The target was an NYN domain-containing protein from an Ignavibacteria bacterium, and the sequence used may be a single domain of it.

Target sequence: MKIYLIDGNNVLRADKNWNKLFLEDPERAKNLLVQKVVDFLRDRNNKAIIFFDGFKFIHSHTKVSNKVEIKHAKNKTADETILVTIEKHTNKKNLIIVSNDIELRNKAKLYQCQIESSEDFIKDLHKAKTSSGNLDKPDSKGEDLNYWLRVFGEGDDEE

Starting minibinder, 84 residues: PPVSELSDAELAAEVRRIAEAAEPNLKEALENLFEVARDLAEAGEFSPMLAEFFRTLISYERWGMMDDPKLQRLIRRANRRLTQ

Here is the predicted structure of the unmutated complex.
């Protein structure tokens, strides 16, 4: 089972539209990233840990998946926290490090971790459908519509 | 072809078809969204996020759900945010 270790702030800054959302409303952008990762892993045999800088972590809706953990860098940078997590893990070849930070990626390679660029991960997040379901079928509960309403400014539509 | 396999140009073409078939209350918004998709495809500037949005729109249309109130609100909100 592979585990994604995701440099959350780096991912948010790696796409121009995602970065624009992050600059406008950082907490909304973080919540949307977490939701997207939860959806990405719903039908996969994987886990993820999303690392953010700062004191608060985004608490997203947790009723759908138990595969995603959020950590924030209290007394350490996100990079340092990722490296500590790598050092503690027994089978480092099962870790996938998601970041564009060259220094972090080089250190992760020394531990023989797998590496994925933030851009490639963003592409995967936005193309993901269930591996066994109808890829074209809308979500029966409308959760995909709720996601997009939040991207485009949830709650400011009075028409 | 599955929505996930559409190219940027094919995404724009699908949005044009949806706008041409749209009810009057959504037609202008969908025409504006078509123009955004066309311009992005021609410039090679389609981000993965926006491509997923348009795939979602096309998916709902293919399943006959254009009268869903939440989808209609999304179409209007996207038009306001992407074209203004």
């Amino acid at each position: 089972m592979k585990i994604y270790l995701i440099d959350g702030n780096n991912v948010l800054r790696a796409d121009k539209n995602w970065n624009k959302l992050f600059l406008e409303d950082p907490e909304r952008a973080k919540n949307l990233l977490v939701q997207k990762v939860v959806d990405f892993l719903r039908d996969r045999n994987n886990k993820a840990i999303i690392f953010f800088d700062g004191f608060k972590f985004i608490h997203s809706h947790t009723k759908v998946s138990n595969k995603v953990e959020i950590k924030h860098a209290k007394n350490k940078t996100a990079d340092e926290t990722i490296l500590v997590t790598i050092e503690k893990h027994t089978n480092k070849k099962n870790l996938i490090i998601v970041s564009n930070d060259i220094e972090l990626r080089n250190k992760a390679k020394l531990y023989q971790c797998q590496i994925e660029s933030s851009e490639d991960f963003i592409k995967d997040l936005h193309k993901a459908k269930t591996s066994s379901g109808n890829l074209d079928k809308p979500d029966s509960k409308g959760e995909d519509l709720n996601y997009w309403l939040r991207v485009f400014g949830e709650g400011d539509d009075e028409e | 072809p599955p929505v996930s396999e559409l190219s940027d140009a094919e995404l724009a073409a699908e949005v044009r078809r949806i706008a041409e078939a749209a009810e009057p209350n959504l037609k202008e918004a969908l025409e504006n969204l078509f123009e955004v998709a066309r311009d992005l495809a021609e410039a090679g500037e389609f981000s993965p996020m926006l491509a997923e949005f348009f795939r979602t729109l096309i998916s709902y249309e293919r399943w006959g759900m254009m009268d869903d109130p939440k989808l209609q609100r999304l179409i209007r909100r996207a038009n306001r945010r992407l074209t203004q």

The site centred on a helix near the target's C-terminus, where Leu145, Trp148, Leu149 and Phe152 formed a hydrophobic face. Around it lay a target loop carrying Asp136, Lys137 and Pro138, an acidic tail, and a patch including Asn17, Trp18, Lys36 and His126. The binder met this surface mainly through its third and fourth helices.

All structures and outcomes here were predicted by computer, and none was verified experimentally. Each mutant was made from, and compared with, the best design up to that point, called the reference.

## Mutant 1: E45L

E45L was predicted to diminish binding. Glu45, in a binder loop, had only grazed the target's Lys16, and with leucine there the complex could not be modelled reliably. Losing a negative charge near that lysine may have mattered. The starting design remained the reference.

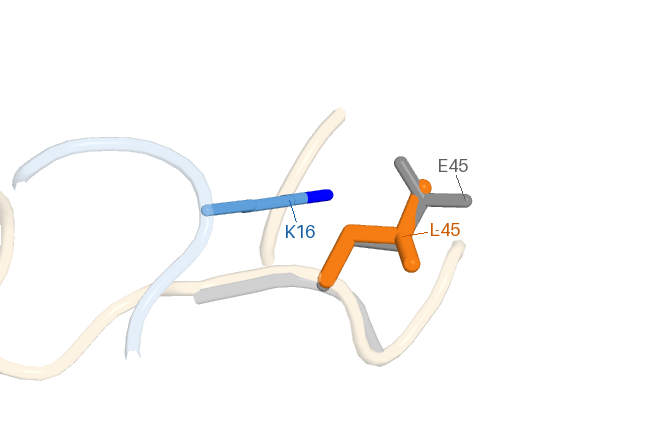
E45L near target Lys16, with the mutant laid onto the reference pose, the old side chain in gray, the new one in orange and target residues in blue. Each close-up shows one of several predicted models, with close polar atoms joined by dashes; some don't hold up in repeat predictions, and the text doesn't count them.

## Mutant 2: T56V

Computed binding went up with T56V. In binder helix 3, Thr56 had rested against the target's Trp148 and hydrogen-bonded to it. Valine kept the contact without the bond. It has nearly the same shape, with a methyl in place of the hydroxyl, so a nonpolar surface probably suited the aromatic ring better. This mutant became the reference.

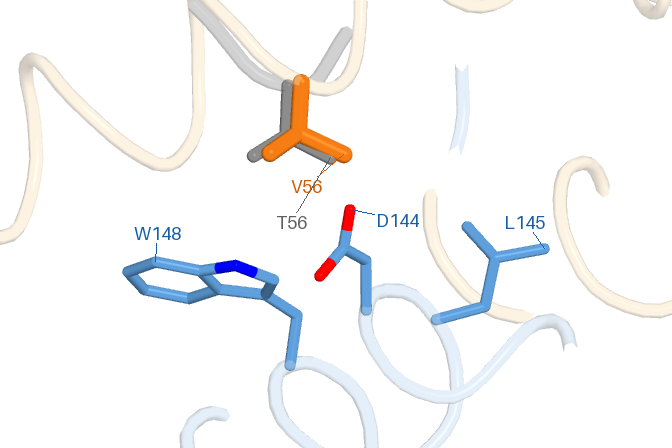
T56V beside target Asp144, Leu145 and Trp148.

## Mutant 3: P1A and R81L

With P1A and R81L, the design was expected to be a much weaker binder. Arg81 in binder helix 4 had touched the target's Phe152 and formed a salt bridge with its Glu24, despite the like charge of target Arg28 nearby. Leucine kept only the Phe152 contact, and binder Arg77 lost a salt bridge to target Asp157. Binder position 1 had little contact to lose, so the missing charge pairs seemed the likelier cause, though neither change was tried alone.

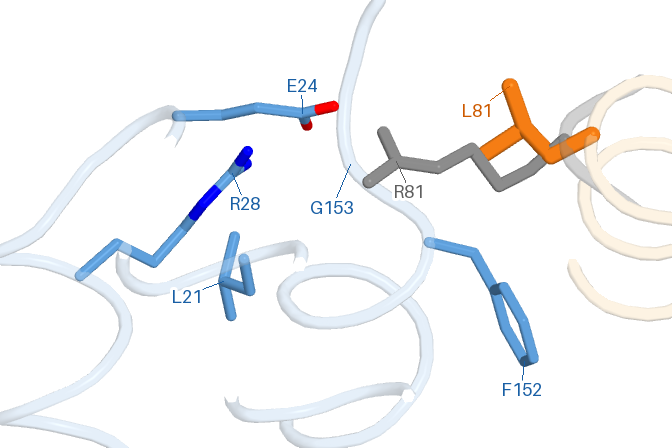
R81L among target Glu24, Arg28 and Phe152.

## Mutant 4: E5D and S59W

The pair E5D and S59W was predicted to boost binding. Ser59 in binder helix 3 had touched just Asp136 of the target. Tryptophan lay along the target's Gly133, Asp136, Lys137 and Pro138 and hydrogen-bonded to the backbones of Gly133 and Asp136. Binder Lys70 gained a bond to the backbone of target Lys141, while binder Val3 and Glu45 let go of target Asp136 and Lys16, respectively.

Binder position 5 had no lasting target contact either way, so the broad indole ring covering the loop was the more plausible source of the gain. Both changes were carried forward.

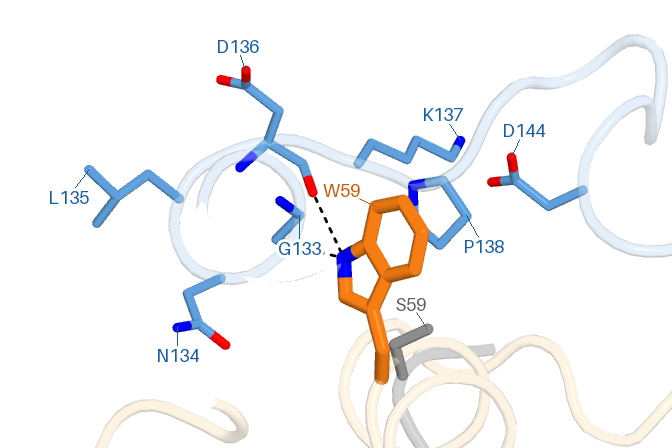
S59W with target Gly133, Asp136, Lys137 and Pro138.

## Mutant 5: F53L, K70Q, R73K and L82Q

Computed binding went down sharply with F53L, K70Q, R73K and L82Q, and no dependable pose emerged. In the reference, binder Phe53 had leaned on target Trp148 and Phe152, and binder Leu82 on Phe152. The binder's Lys70 had hydrogen-bonded to target Lys141 and Asn146, and its Arg73 had lain against target Leu149 and Asp157. Smaller or more polar side chains may have loosened the grip on the target's hydrophobic helix, but no single change could be blamed.

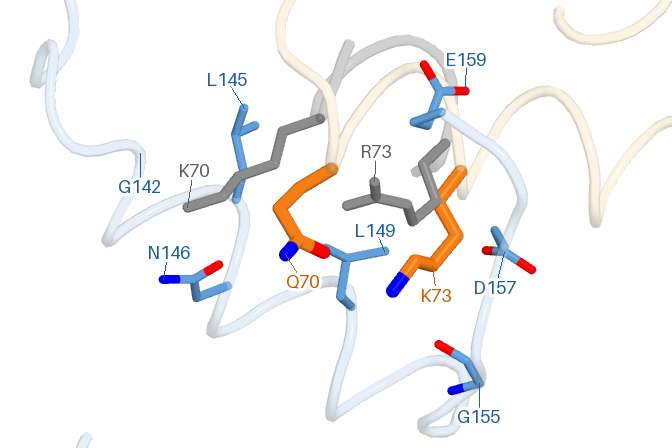
K70Q and R73K laid onto the reference pose, near target Leu145, Asn146, Leu149 and Asp157.

## Mutant 6: F53I, M65F, R73T and R80K

Combining F53I, M65F, R73T and R80K was predicted to diminish binding greatly, and it left the binder's placement uncertain. Besides binder Phe53 and Arg73, it replaced Met65, a loop residue touching target Pro138, and Arg80, which had paired with target Asp157. Isoleucine and threonine branch close to the backbone and may have lacked the reach of the originals, although their effects could not be separated from the rest.

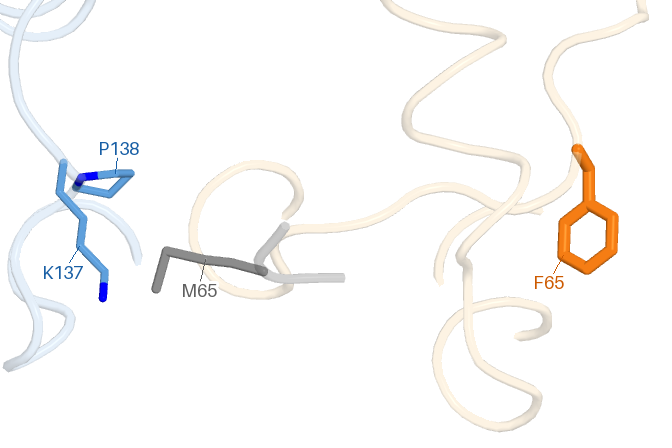
M65F laid onto the reference pose, beside target Lys137 and Pro138.

## Mutant 7: N25D and M49F

A far weaker binder was expected from N25D with M49F. Met49 in binder helix 3 had nestled among the target's Asn17, Trp18, Leu21, His126 and Trp148. Phenylalanine kept Leu21 and Trp148 and reached target Leu32 and Val151, but left the others. Binder Glu52 also lost its hydrogen bond to target His126, and binder Pro48 and Leu50 lost contacts, suggesting that the rigid ring had shifted this end of the helix. Binder position 25 made no consistent target contact.

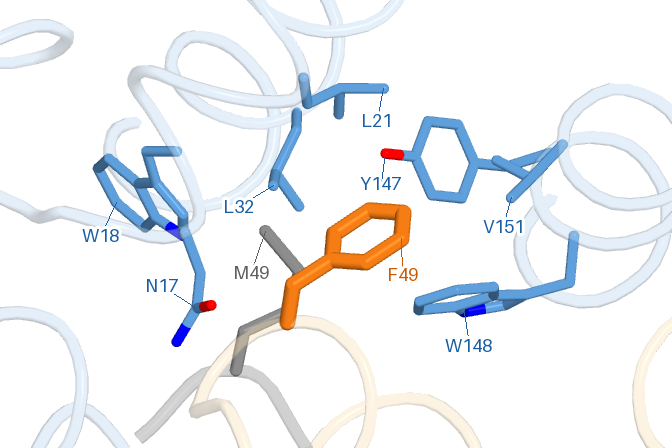
M49F among target Asn17, Trp18, Leu21, Leu32, Trp148 and Val151.

## Mutant 8: M49F

With M49F alone, computed binding went down steeply. The binder's Phe49 touched only target Trp148 and Val151, giving up methionine's contacts with target Asn17, Trp18, Leu21 and His126. In this background the change was enough to cause a large predicted loss, perhaps because a ring cannot bend to its surroundings as methionine can.

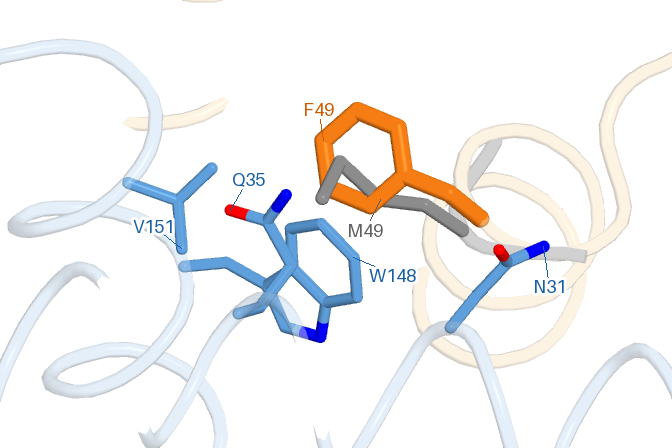
M49F with the reference binder laid onto the new pose, near target Asn31, Gln35, Trp148 and Val151.

## Mutant 9: I18M, E35Y, M49F and L50M

The mutant carrying I18M, E35Y, M49F and L50M was expected to be a stronger binder. This time binder Phe49 retained all of methionine's partners and added target Val151. Next to it, binder Leu50 had touched target Asn17 and Phe152, whereas Met50 only brushed Asn17. Binder Glu45 regained its salt bridge to target Lys16 and binder Leu74 reached target Leu145, though binder Pro48 lost target Ile122.

Binder positions 18 and 35, in helices 1 and 2, did not engage the target. A more flexible neighbour at 50 may have let the ring settle, but no mutant isolated that effect. All four changes entered the reference.

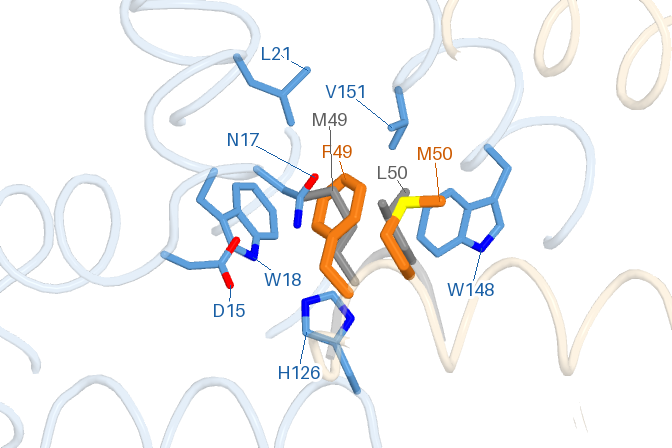
M49F and L50M with target Asn17, Trp18, Leu21, His126, Trp148 and Val151.

## Mutant 10: A78M and R81A

A78M with R81A was predicted to diminish binding severely, and the model could not settle on a complex. Both helix 4 residues of the binder had touched target Phe152. Arg81 had also hydrogen-bonded to that residue's backbone and formed a salt bridge with target Asp156. An alanine side chain can do neither, and methionine may have crowded the space where Ala78 had fitted.

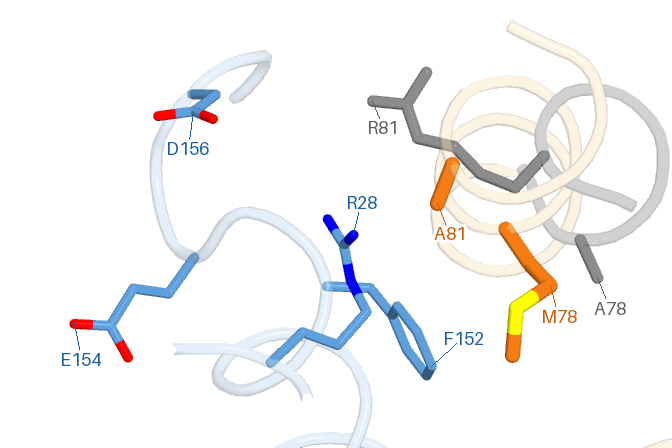
R81A and A78M near target Arg28, Phe152, Glu154 and Asp156.

## Mutant 11: Y60M

Computed binding went far down with Y60M. Tyr60 in binder helix 3 had spanned the target's Pro138, Asp144 and Leu145, where loop meets helix. With methionine there was no trustworthy pose, suggesting that this junction needed a broad, flat ring more than a slender hydrophobic chain.

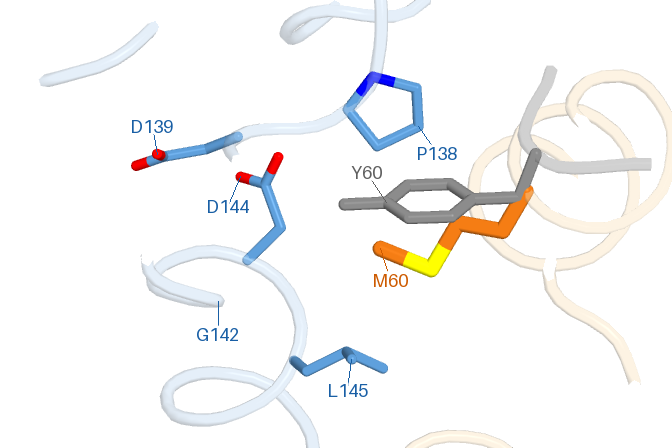
Y60M beside target Pro138, Asp144 and Leu145.

## Mutant 12: F34Y and F46L

F34Y and F46L were expected to make a much weaker binder. Neither binder phenylalanine had been in regular contact with the target, and of their replacements only Leu46 skimmed it, at target Asn17. Yet binder Glu45 lost its salt bridge to target Lys16, and binder Trp59 lost target Lys137. The effect was probably indirect, perhaps through the binder's own packing.

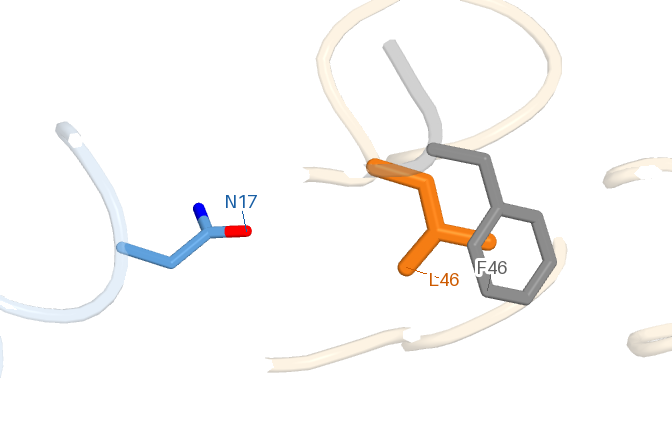
F46L near target Asn17.

## Mutant 13: P1S and N25D

With P1S and N25D, computed binding went down markedly. Neither of these binder loop positions held onto the target before or after. Farther off, binder Leu74 lost target Leu145, and binder Arg77 lost its bonds to target Gly153 and Asp157. The contacts did not explain how the changes produced these losses.

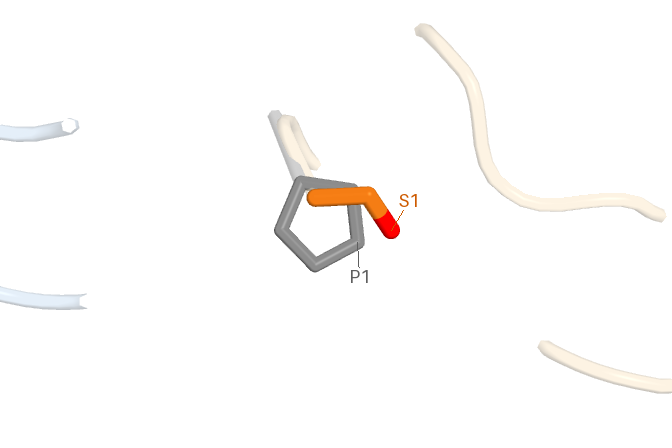
P1S with the reference binder laid onto the new pose and no target residue near enough to draw.

## Mutant 14: E45L, E52V, D68P and K70Q

Together, E45L, E52V, D68P and K70Q were predicted to diminish binding drastically, leaving no credible pose. Binder Glu45 and Glu52 had formed salt bridges with target Lys16 and Lys36, respectively, and Glu52 had hydrogen-bonded to target His126. Nonpolar replacements could supply none of this. The binder's Lys70 had bonded to target Lys141 and Asn146, while its loop residue Asp68 had scarcely met target Leu145. Lost polar pairing was a plausible cause, as was a loop constrained by proline.

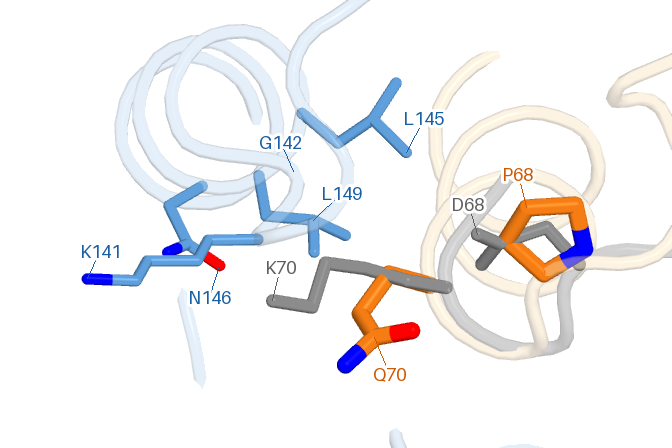
K70Q and D68P laid onto the reference pose, near target Lys141, Leu145, Asn146 and Leu149.

## Mutant 15: F46L

F46L by itself gave what was expected to be a far weaker binder. Neither side chain kept up a target contact, but the neighbouring binder residues Glu45, Ser47 and Pro48 lost their links to target Lys16, Asn17 and Lys123, respectively. As with mutant 12, this suggested that Phe46 braced the binder loop leading into helix 3.

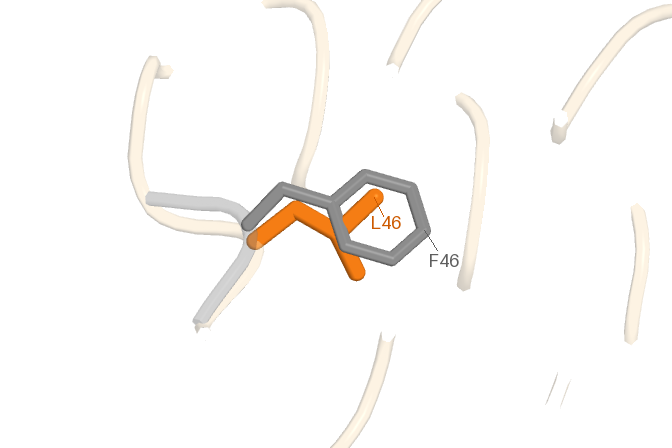
F46L with the reference binder laid onto the new pose and no target residue within drawing range.

## Mutant 16: V3A and E52D

Computed binding went down a long way with V3A and E52D. The binder's Asp52 still paired with target Lys36 and added target Lys129, but lacked glutamate's hydrogen bond to target His126. Binder Ser47 switched from target Asn17 to Asp15, and binder Phe49 and Leu74 lost target Leu21 and Leu145, respectively. The shorter acid may have pulled the interface out of line. However, binder Ala3 also had less contact with target Asn134 than valine had, so the cause remained open.

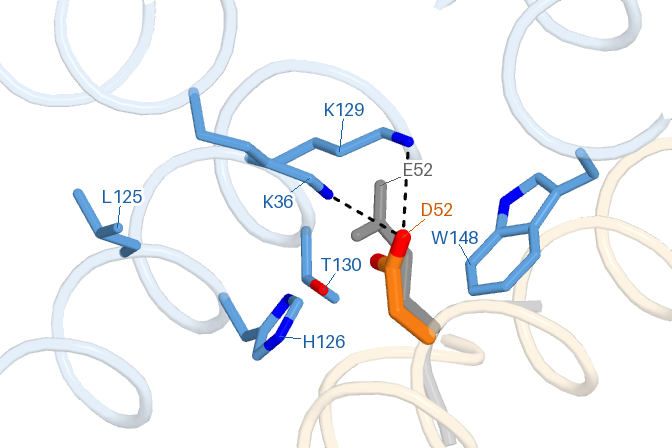
E52D among target Lys36, His126, Lys129 and Trp148.

## Mutant 17: R38D and N79G

R38D and N79G left predicted binding about the same. These positions, in binder helices 2 and 4, had no persistent target contacts. Binder Met50 gained contact with target Asn17, while binder Glu45 and Arg77 lost bonds to target Lys16 and Gly153, respectively, suggesting that neither bond was essential. The reference was kept.

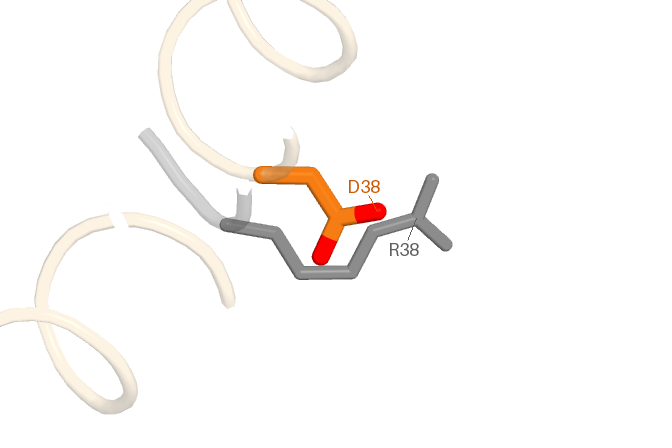
R38D, with no target residue close enough to show.

## Mutant 18: E23R

E23R was predicted to diminish binding strongly. This binder loop position did not engage the target with either charge, yet binder Pro48, Phe49 and Lys70 lost target Lys123, Leu21 and Leu145, respectively, while binder Trp59 gained target Asp144. The charge reversal might have disturbed the binder itself, but the contacts gave no direct explanation.

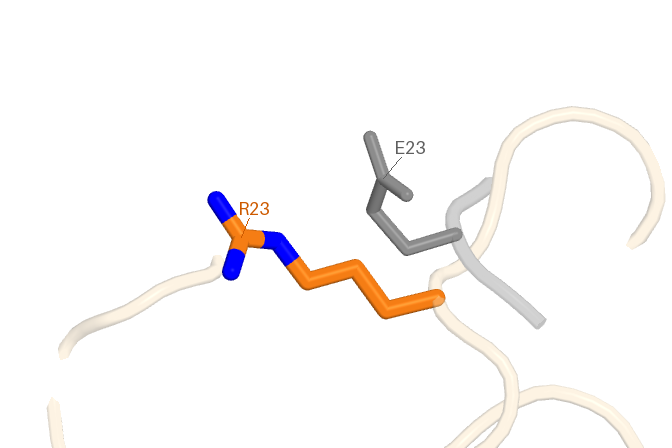
E23R, with no target residue near enough to appear.

## The best design and what the target favored

Mutant 9 was the best design overall and was expected to be a far stronger binder than the start. It carried E5D, I18M, E35Y, M49F, L50M, T56V and S59W.

Final sequence: PPVSDLSDAELAAEVRRMAEAAEPNLKEALENLFYVARDLAEAGEFSPFMAEFFRVLIWYERWGMMDDPKLQRLIRRANRRLTQ

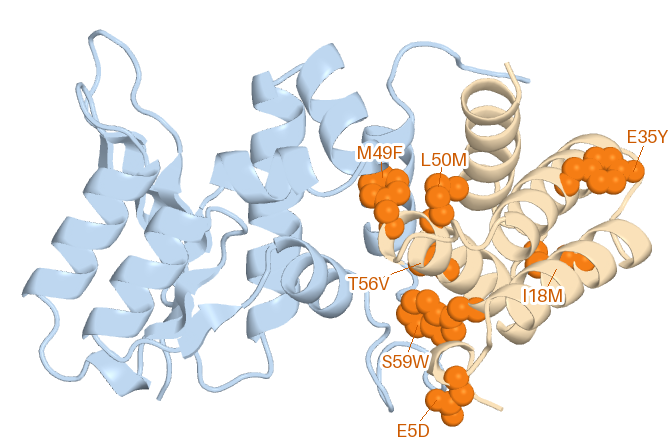
The final complex, with the target in pale blue, the binder in pale orange and side chains that differ from the start as orange spheres.

The predictions favored a hydrophobic binder face against the target's Leu145, Trp148, Leu149 and Phe152, supplied by binder Phe53, Leu71, Leu74, Ala78 and Leu82, with valine preferred to threonine at 56. Along the target loop around Pro138 they favored large aromatics: the binder's Tyr60, and its Trp59 and Trp63, which also hydrogen-bonded to the loop's backbone. Binder position 49 called for a hydrophobic side chain reaching target Trp18, Leu21 and His126, and phenylalanine was favored there only in the company of I18M, E35Y and L50M.

Around this core, the favored designs kept long charged side chains. Binder Glu52 faced target Lys36 and His126, binder Lys70 bonded to target Lys141 and Asn146, and binder Arg77 and Arg81 met the acidic tail. Mutants that shortened or neutralized binder positions 52, 70 or 81 fared poorly, though always alongside other changes. The single changes that the predictions argued against were Y60M, F46L, E23R, unaccompanied M49F and, less strongly, E45L. As the binder's Phe46 and Glu23 showed, a lack of target contact did not make a residue safe to replace.